# Binding a greasy surface on a Petrotoga NlpC/P60 protein

The site on this NlpC/P60 domain-containing protein from Petrotoga poses a problem of fitting nonpolar side chains to an uneven surface. Aromatic and aliphatic residues project from both helices and strands, with charged groups among them, and a binder has to accommodate both kinds. Every structure and every effect on binding described here was computed, not measured.

Target sequence: MAGGGSDYNRDCSRFIMDIFKCFGVYLPRDSKYQEIMTPAERTSFPQQTEERKIILDGLKTGDILFMKGHVMMYLGKFGNEYYVIHQGAGFKQKKPNGDLENFDIHGTFIMPLSVYTLNSSTTYLDSLSSAVKITQGLKI

Starting design, a 72-residue minibinder with three helices: MKRTFEENKRRGYLVFSADSEDAERQIYKLLYKMKRRAKNKGLDPEEALELFLAELEKMFPEIMREISRFRR

A model of the two together, with the target as the first chain:
Amino acid sequence: MAGGGSDYNRDCSRFIMDIFKCFGVYLPRDSKYQEIMTPAERTSFPQQTEERKIILDGLKTGDILFMKGHVMMYLGKFGNEYYVIHQGAGFKQKKPNGDLENFDIHGTFIMPLSVYTLNSSTTYLDSLSSAVKITQGLKI
Amino acid sequence: MKRTFEENKRRGYLVFSADSEDAERQIYKLLYKMKRRAKNKGLDPEEALELFLAELEKMFPEIMREISRFRR
């Protein structure tokens, strides 16, 4: 996954590839090529966090979210948080005292996008590059 | 190392992880079930995928309600 161990970038895109493969849709193994080659409508995320949230509000369960070297499946909004399922190394979460705490998962998990990537001081939300709107139709 | 919802709740964070094997297994079980249903109905790939995503959409709020229960 983003900034993960030796096989984790491959694990996140393999998870997505395996889902599509079950329905006869064959995507590339690498998340970079999944982002540019998946035959569906895609939208780039703008710089401002609040504009990113507007894009997320337009997604449905199953739309695919990309960031550099990582891919996730959007699940939905609950409360004021946007949730995904993905195969990843983990995340960091801010403690009440302001420090970041590491959560090493190394597997498939559900998380809000407001948590931080393991290898940066940036949230997953602010790391997103694009969304691919599978739920609006595939061009196959 | 995996962290359970109970462990994360005690540490004051709203994050959960299904056991990675369990979560992956549940997703693959859903995929297989929907693939079989799509075949039985003669659905094309897009229609089959739509069935899977609809079922996943139904699962999401139920998962979140379970987690929210532990925050009270």

Each round applied one or two swaps to the binder, starting from the running best and being judged against it.

## Round 1: Y13L and F52I

Y13, in the binder's loop, lay against target Q93 and F103 and hydrogen-bonded to target E101. F52, in helix 3, rested on target I19 and F23. With both replaced, the design was much less likely to bind, by the model, and it was dropped. No reliable pose emerged. Leucine cannot make tyrosine's hydrogen bond and isoleucine covers less than phenylalanine, so either could have been responsible.

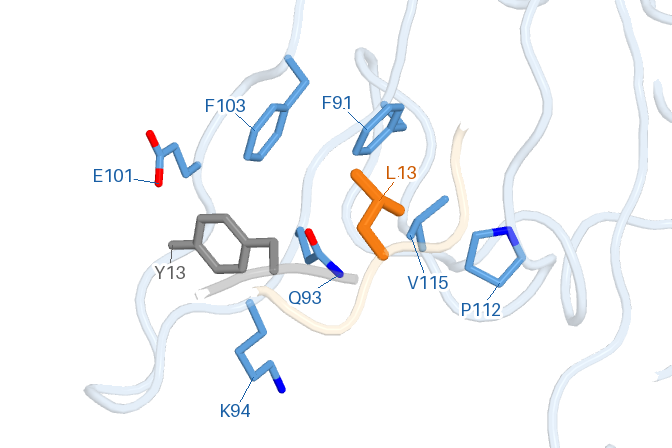
Y13L laid onto the earlier design's pose near target Q93, E101 and F103, with the old side chain gray, the new one orange and target residues blue. Dashes in these pictures mark polar contacts in a single prediction; only those that persist from model to model count as bonds in the text.

## Round 2: F52M

This time the binder's F52, the ring on target I19 and F23, was changed alone. The model judged binding less likely and could not place the variant with confidence. Methionine is nonpolar too, which suggests that the flat, rigid ring supplied something beyond greasiness.

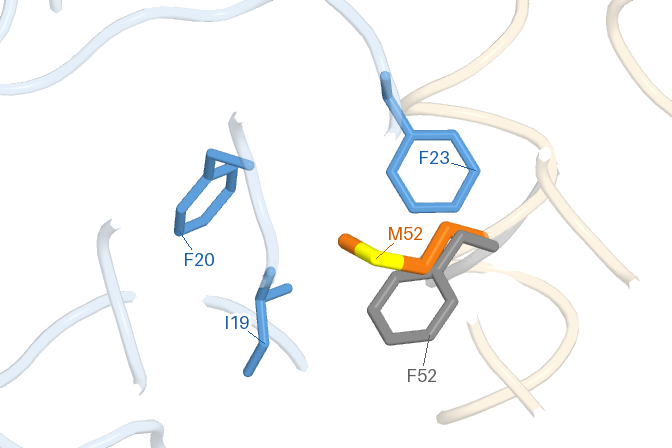
F52M beside target I19, F20 and F23.

## Round 3: F52I and L56M

The swap of F52, over target I19 and F23, was paired with one at L56, a turn along helix 3 and touching target T61 and L75. Predicted binding became far less likely, with no dependable pose. Losing the ring again is a plausible cause, though L56M may have contributed.

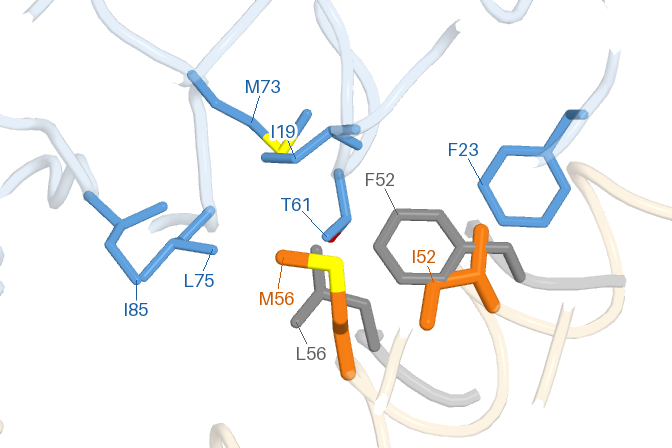
L56M and F52I with target I19, F23, T61 and L75.

## Round 4: K35Y and L49I

K35, in helix 2, only grazed target C22 and F23, while L49, in helix 3, sat against that same F23. The pair left the design less likely to bind in the model, and its placement was uncertain. Either a bulky tyrosine or isoleucine's branch close to the backbone might have disturbed the fit around the target ring.

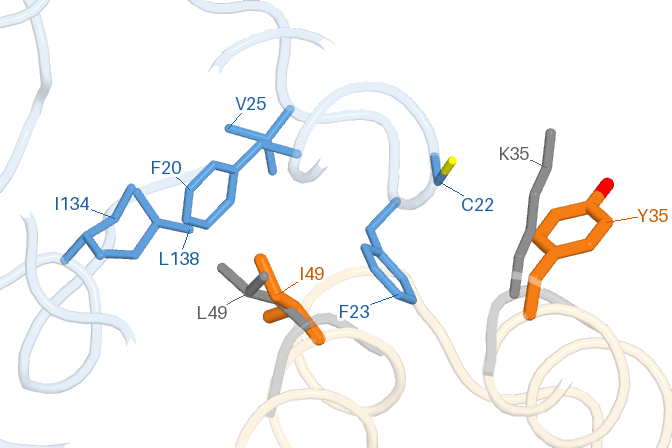
L49I and K35Y around target F20, C22 and F23.

## Round 5: F16M and I27R

The binder's loop residue F16 leaned on target I110, and I27, in helix 2, met target I85. By the model, this variant was less likely to bind, so the starting design remained the running best. Without a trustworthy pose the cause is a guess: one swap removed a ring, and the other brought a charge to a nonpolar contact.

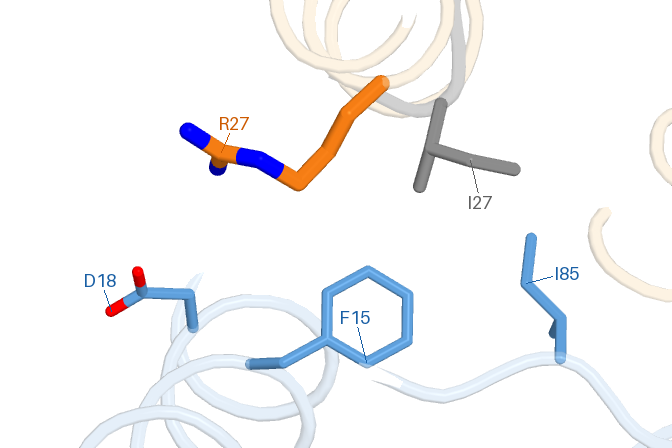
I27R laid onto the earlier design's pose near target F15, D18 and I85.

## Round 6: K35R and F52H

K35, lightly touching target C22 and F23, kept its charge as arginine. F52, on target I19 and F23, became a smaller, polar ring. The modelled likelihood of binding fell sharply, and no convincing complex formed. Histidine probably suited those nonpolar neighbors poorly, although its effect was not separated from the arginine's.

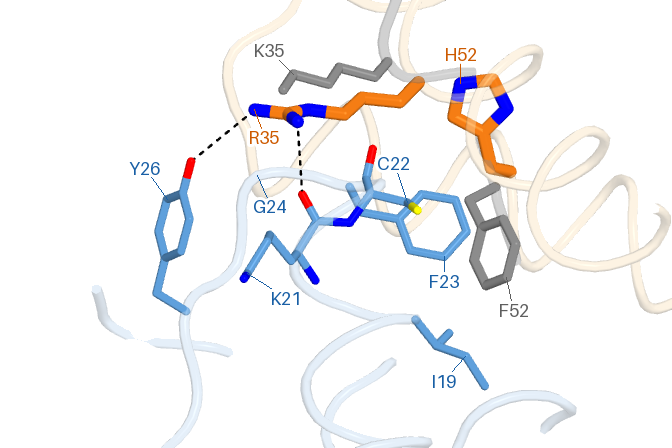
K35R and F52H near target I19, C22 and F23.

## Round 7: L53D and S68A

Both positions lie in helix 3, where L53 covered target G62 and S68 just reached target F78. The model found the variant much less likely to bind and gave it no settled position. Aspartate is the stronger suspect, since a carboxylate is costly to bury where a leucine sat, but neither swap was tried alone.

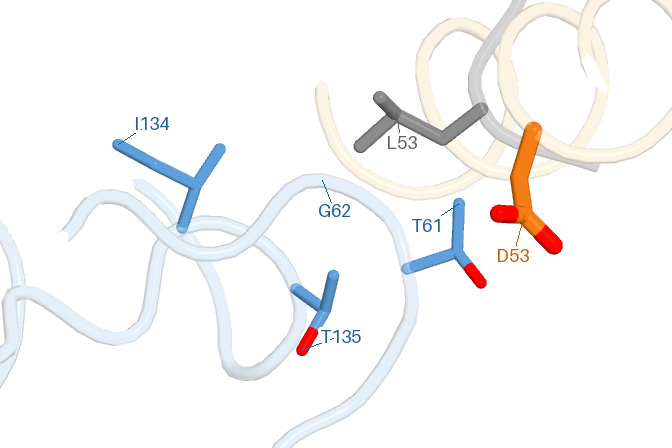
L53D laid onto the earlier design's pose beside target T61 and G62.

## Round 8: S17V and Y28F

S17, in the loop, skimmed target I105, T108 and F109. Y28, in helix 2, lay against target D18 and hydrogen-bonded to it. This design was more likely to bind, by the model, and became the running best.

V17 still made only glancing contact, now with target I105, F109 and I110. F28 gave up the hydrogen bond but nestled against target F15, D18 and I19, and binder K35 gained a hydrogen bond to the backbone of target C22. Shedding the hydroxyl may have freed the ring to settle on nonpolar surface, though the credit belongs to the pair.

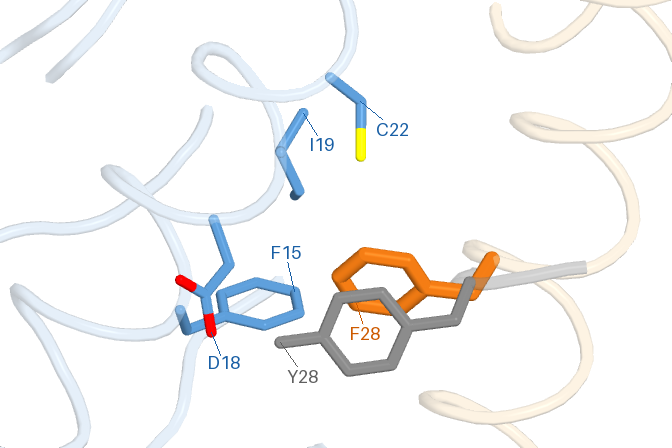
Y28F among target F15, D18, I19 and C22.

## Round 9: L49N

In the new running best, the binder's L49 touched both F20 and F23 of the target. Asparagine made predicted binding much less likely, and the pose became unreliable. It is close to leucine in size, so the probable fault was a polar amide facing aromatic rings with little to hydrogen-bond to.

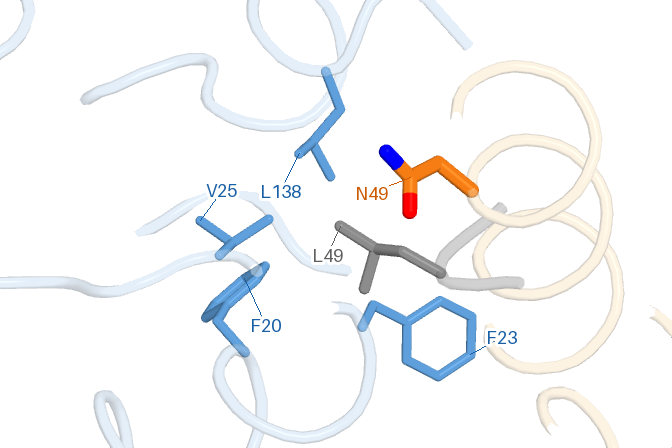
L49N next to target F20 and F23.

## Round 10: M64Y

M64, late in helix 3, lay across target F78 and Y83. With tyrosine there, the model rated the design far less likely to bind and produced no confident arrangement. A flexible methionine can mold itself to neighboring rings, which a stiff, wider tyrosine perhaps could not.

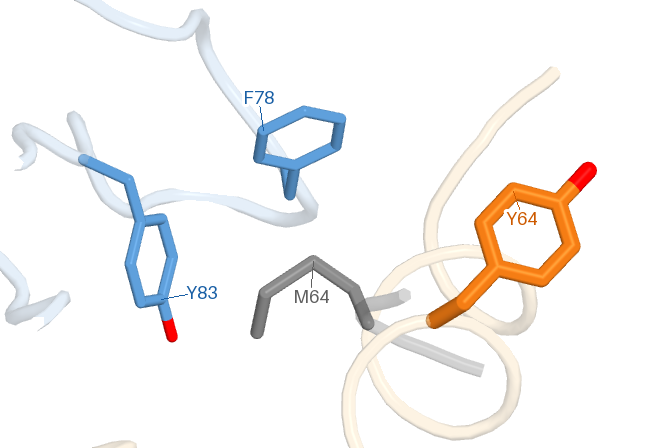
M64Y beside target F78 and Y83.

## Round 11: L31A

L31 reached from helix 2 to target I19, C22 and F23. Trimming it to alanine made binding more likely in the model, and the swap was carried forward.

A31 still touched target C22 and F23 but no longer I19. Binder I27 also left target I85, and binder L53 left target G62. These lost contacts do not explain the gain; possibly leucine had crowded the target helix and a methyl group let the binder sit more comfortably.

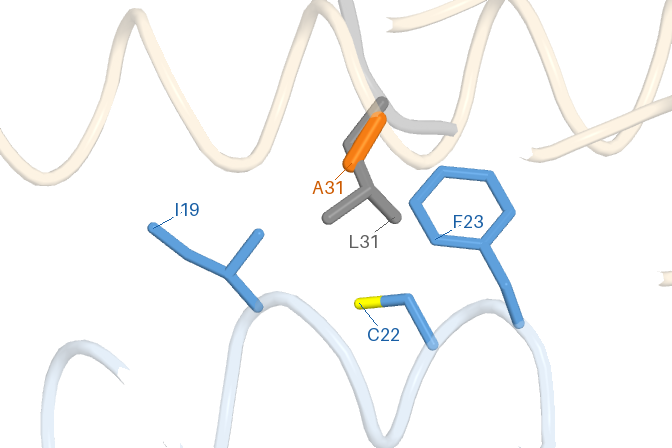
L31A facing target I19, C22 and F23.

## Round 12: E24K and E57H

E24, in helix 2, rested on target T108, and E57, in helix 3, on target T61. Replacing both glutamates gave a design that the model considered more likely to bind, and it took over as the running best.

K24 only brushed target Q87 and T108, whereas H57 stayed against target T61 and added a hydrogen bond to it. That bond is an attractive explanation, but the change in charge could also have mattered, and neither swap was isolated.

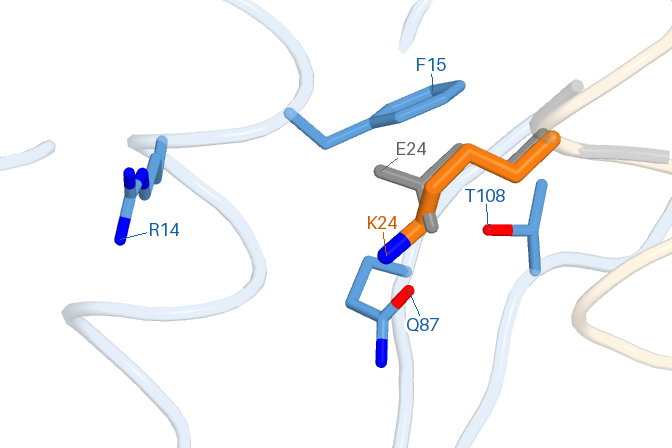
E24K near target R14, F15, Q87 and T108.

## Round 13: Y32E

Y32, in helix 2, had no lasting contact with the target. The variant was about as likely to bind as the running best, by the model, and was not adopted. E32 made no lasting contact either, which is probably why so different a side chain was tolerated.

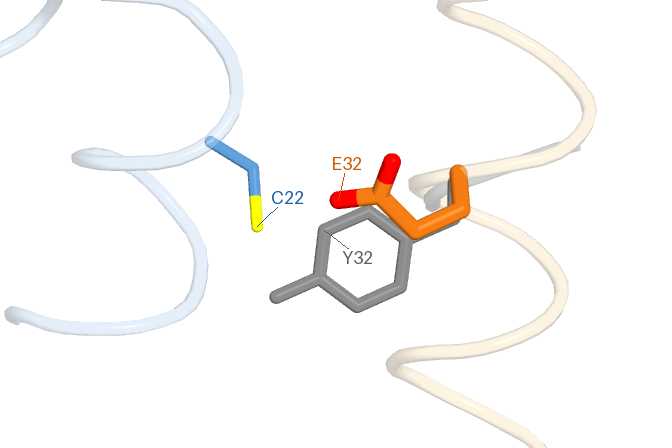
Y32E with target C22.

## Round 14: Y13K and F60M

Binder Y13 lay on target Q93 and F103 and hydrogen-bonded to target E101. F60, in helix 3, spread over target L75, G76, K77, F78 and Y83. Together the swaps lowered the predicted likelihood of binding.

K13 held no steady contact, even with the oppositely charged target E101, and M60 retained only target L75 and F78. Binder R65 slipped off target F78, while binder L53 regained target G62. Both replacements covered less than the rings had, so both may have cost something.

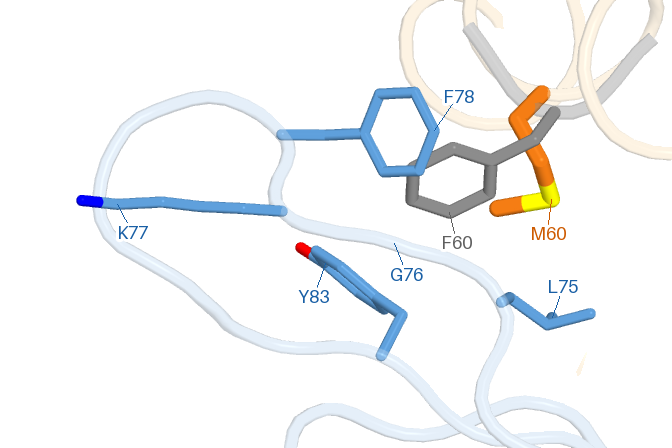
F60M over target L75, G76, K77, F78 and Y83.

## Round 15: A48I

The binder's A48, in helix 3, touched target F23. Enlarging it left the design much less likely to bind, according to the model.

I48 still met target F23, but helix 2 changed its footing: binder S20 and A23 lost target G107 and T108, respectively, and binder I27 moved from target F15 to I19. The extra bulk seems to have acted as a wedge, disturbing contacts some distance away.

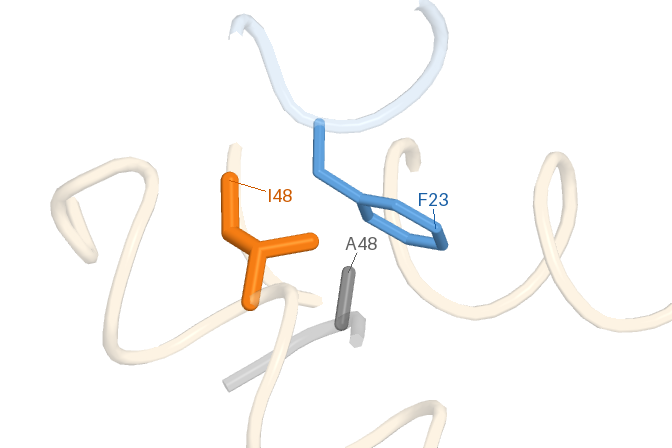
A48I against target F23.

## Round 16: E50D and L56Y

E50, in helix 3, lay along target L138, K139 and I140 and hydrogen-bonded to the backbone of K139. Binder L56 touched target T61 and L75. The model put this variant's chance of binding far below that of the running best.

D50, presumably too short, lost its hold on the target. Y56 added target G62 and M73, and binder Y13 and S68 gained packing on target E101 and F78. However, binder S20 and A23 left target G107 and T108, and binder K35 lost its backbone bond to target C22. The larger ring may have shifted the binder, but the shortened acid could share the blame.

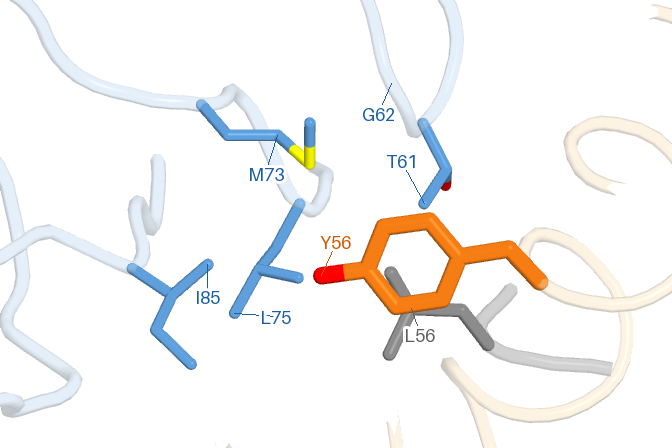
L56Y among target T61, G62, M73 and L75.

## Round 17: M64K

Binder M64, on target F78 and Y83, was exchanged for a similarly long but charged side chain. Binding became much less likely in the prediction.

K64 kept no steady contact. Binder K35 came away from target C22 and binder L56 from target L75. New contacts did not compensate: binder R3 formed a salt bridge with target E101 and touched target F103, and binder I67 reached target F78. Along with round 10, this suggests that the position needs both flexibility and nonpolar character.

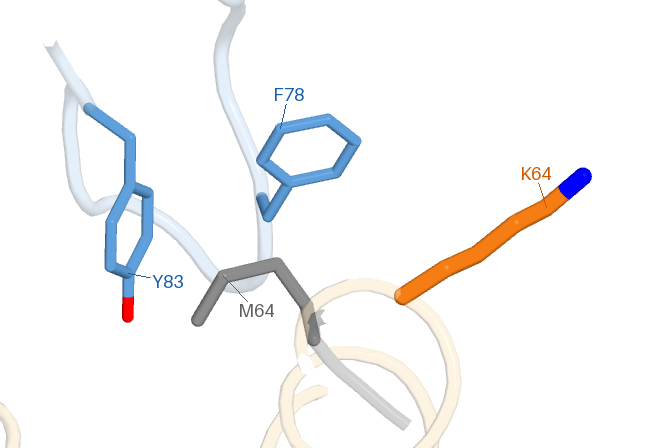
M64K beside target F78 and Y83.

## Round 18: E46T and P61L

In helix 3, E46 touched target L138 and P61 grazed target F78. By the model, the likelihood of binding was essentially unchanged, and the running best stood.

T46 lost its contact, and L61 remained marginal. Binder L14 and S68 picked up target F91 and F78, while binder I27 traded target F15 for I19. Both swapped positions appear peripheral, though opposing effects could have cancelled.

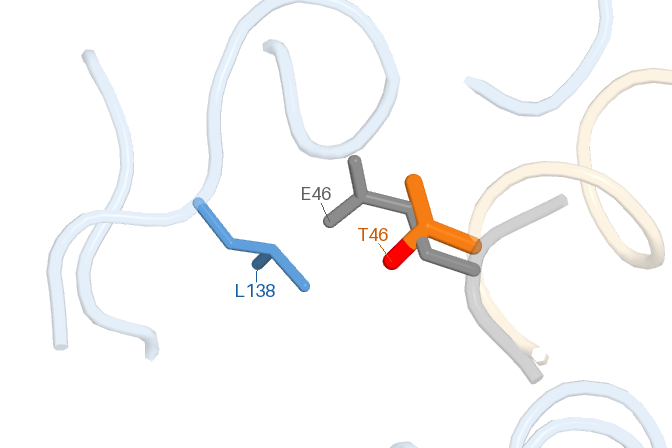
E46T near target L138.

## What this target asks of a binder

The best design overall came from round 12 and carried S17V, E24K, Y28F, L31A and E57H. It was far more likely to bind than the starting design, by the model, and its interface was predicted with confidence.

Final sequence: MKRTFEENKRRGYLVFVADSEDAKRQIFKLAYKMKRRAKNKGLDPEEALELFLAELHKMFPEIMREISRFRR

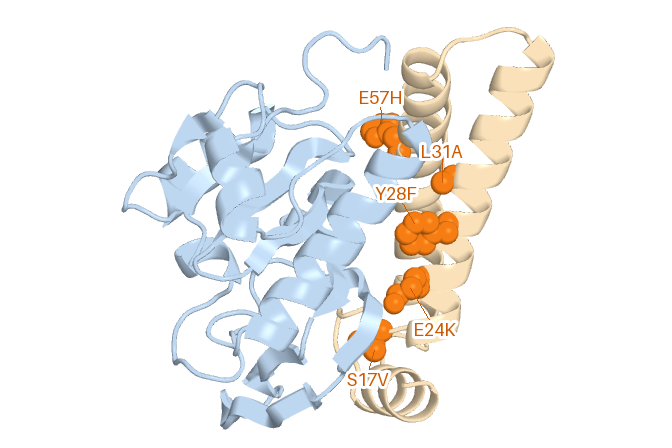
The final complex, with the target pale blue, the binder pale orange and side chains that differ from the start as orange spheres.

The predictions favor a closely fitted nonpolar cover for the target helix bearing F15, I19, F20, C22 and F23. On the binder, that means phenylalanine at 52, leucine at 49 and small residues at 31 and 48, each supported by a single swap. Phenylalanine at 28 also fitted here, although it arrived with V17.

Over target L75, F78 and Y83, the predictions favor methionine at binder position 64 and, on evidence from paired swaps, L56 and F60. Paired swaps likewise support keeping the binder's polar attachments: Y13 to target E101, E50 to the backbone of target K139, and H57 to target T61. Binder position 32 appears to leave room for variation, as may 46 and 61.

The changes to avoid, by the model, are extra bulk at binder positions 31 and 48, polar or charged groups at 49 and 64, a stiff ring at 64, and loss of the phenylalanine at 52. Matching the size and polarity of each side chain to its spot counted for more than simply making it larger.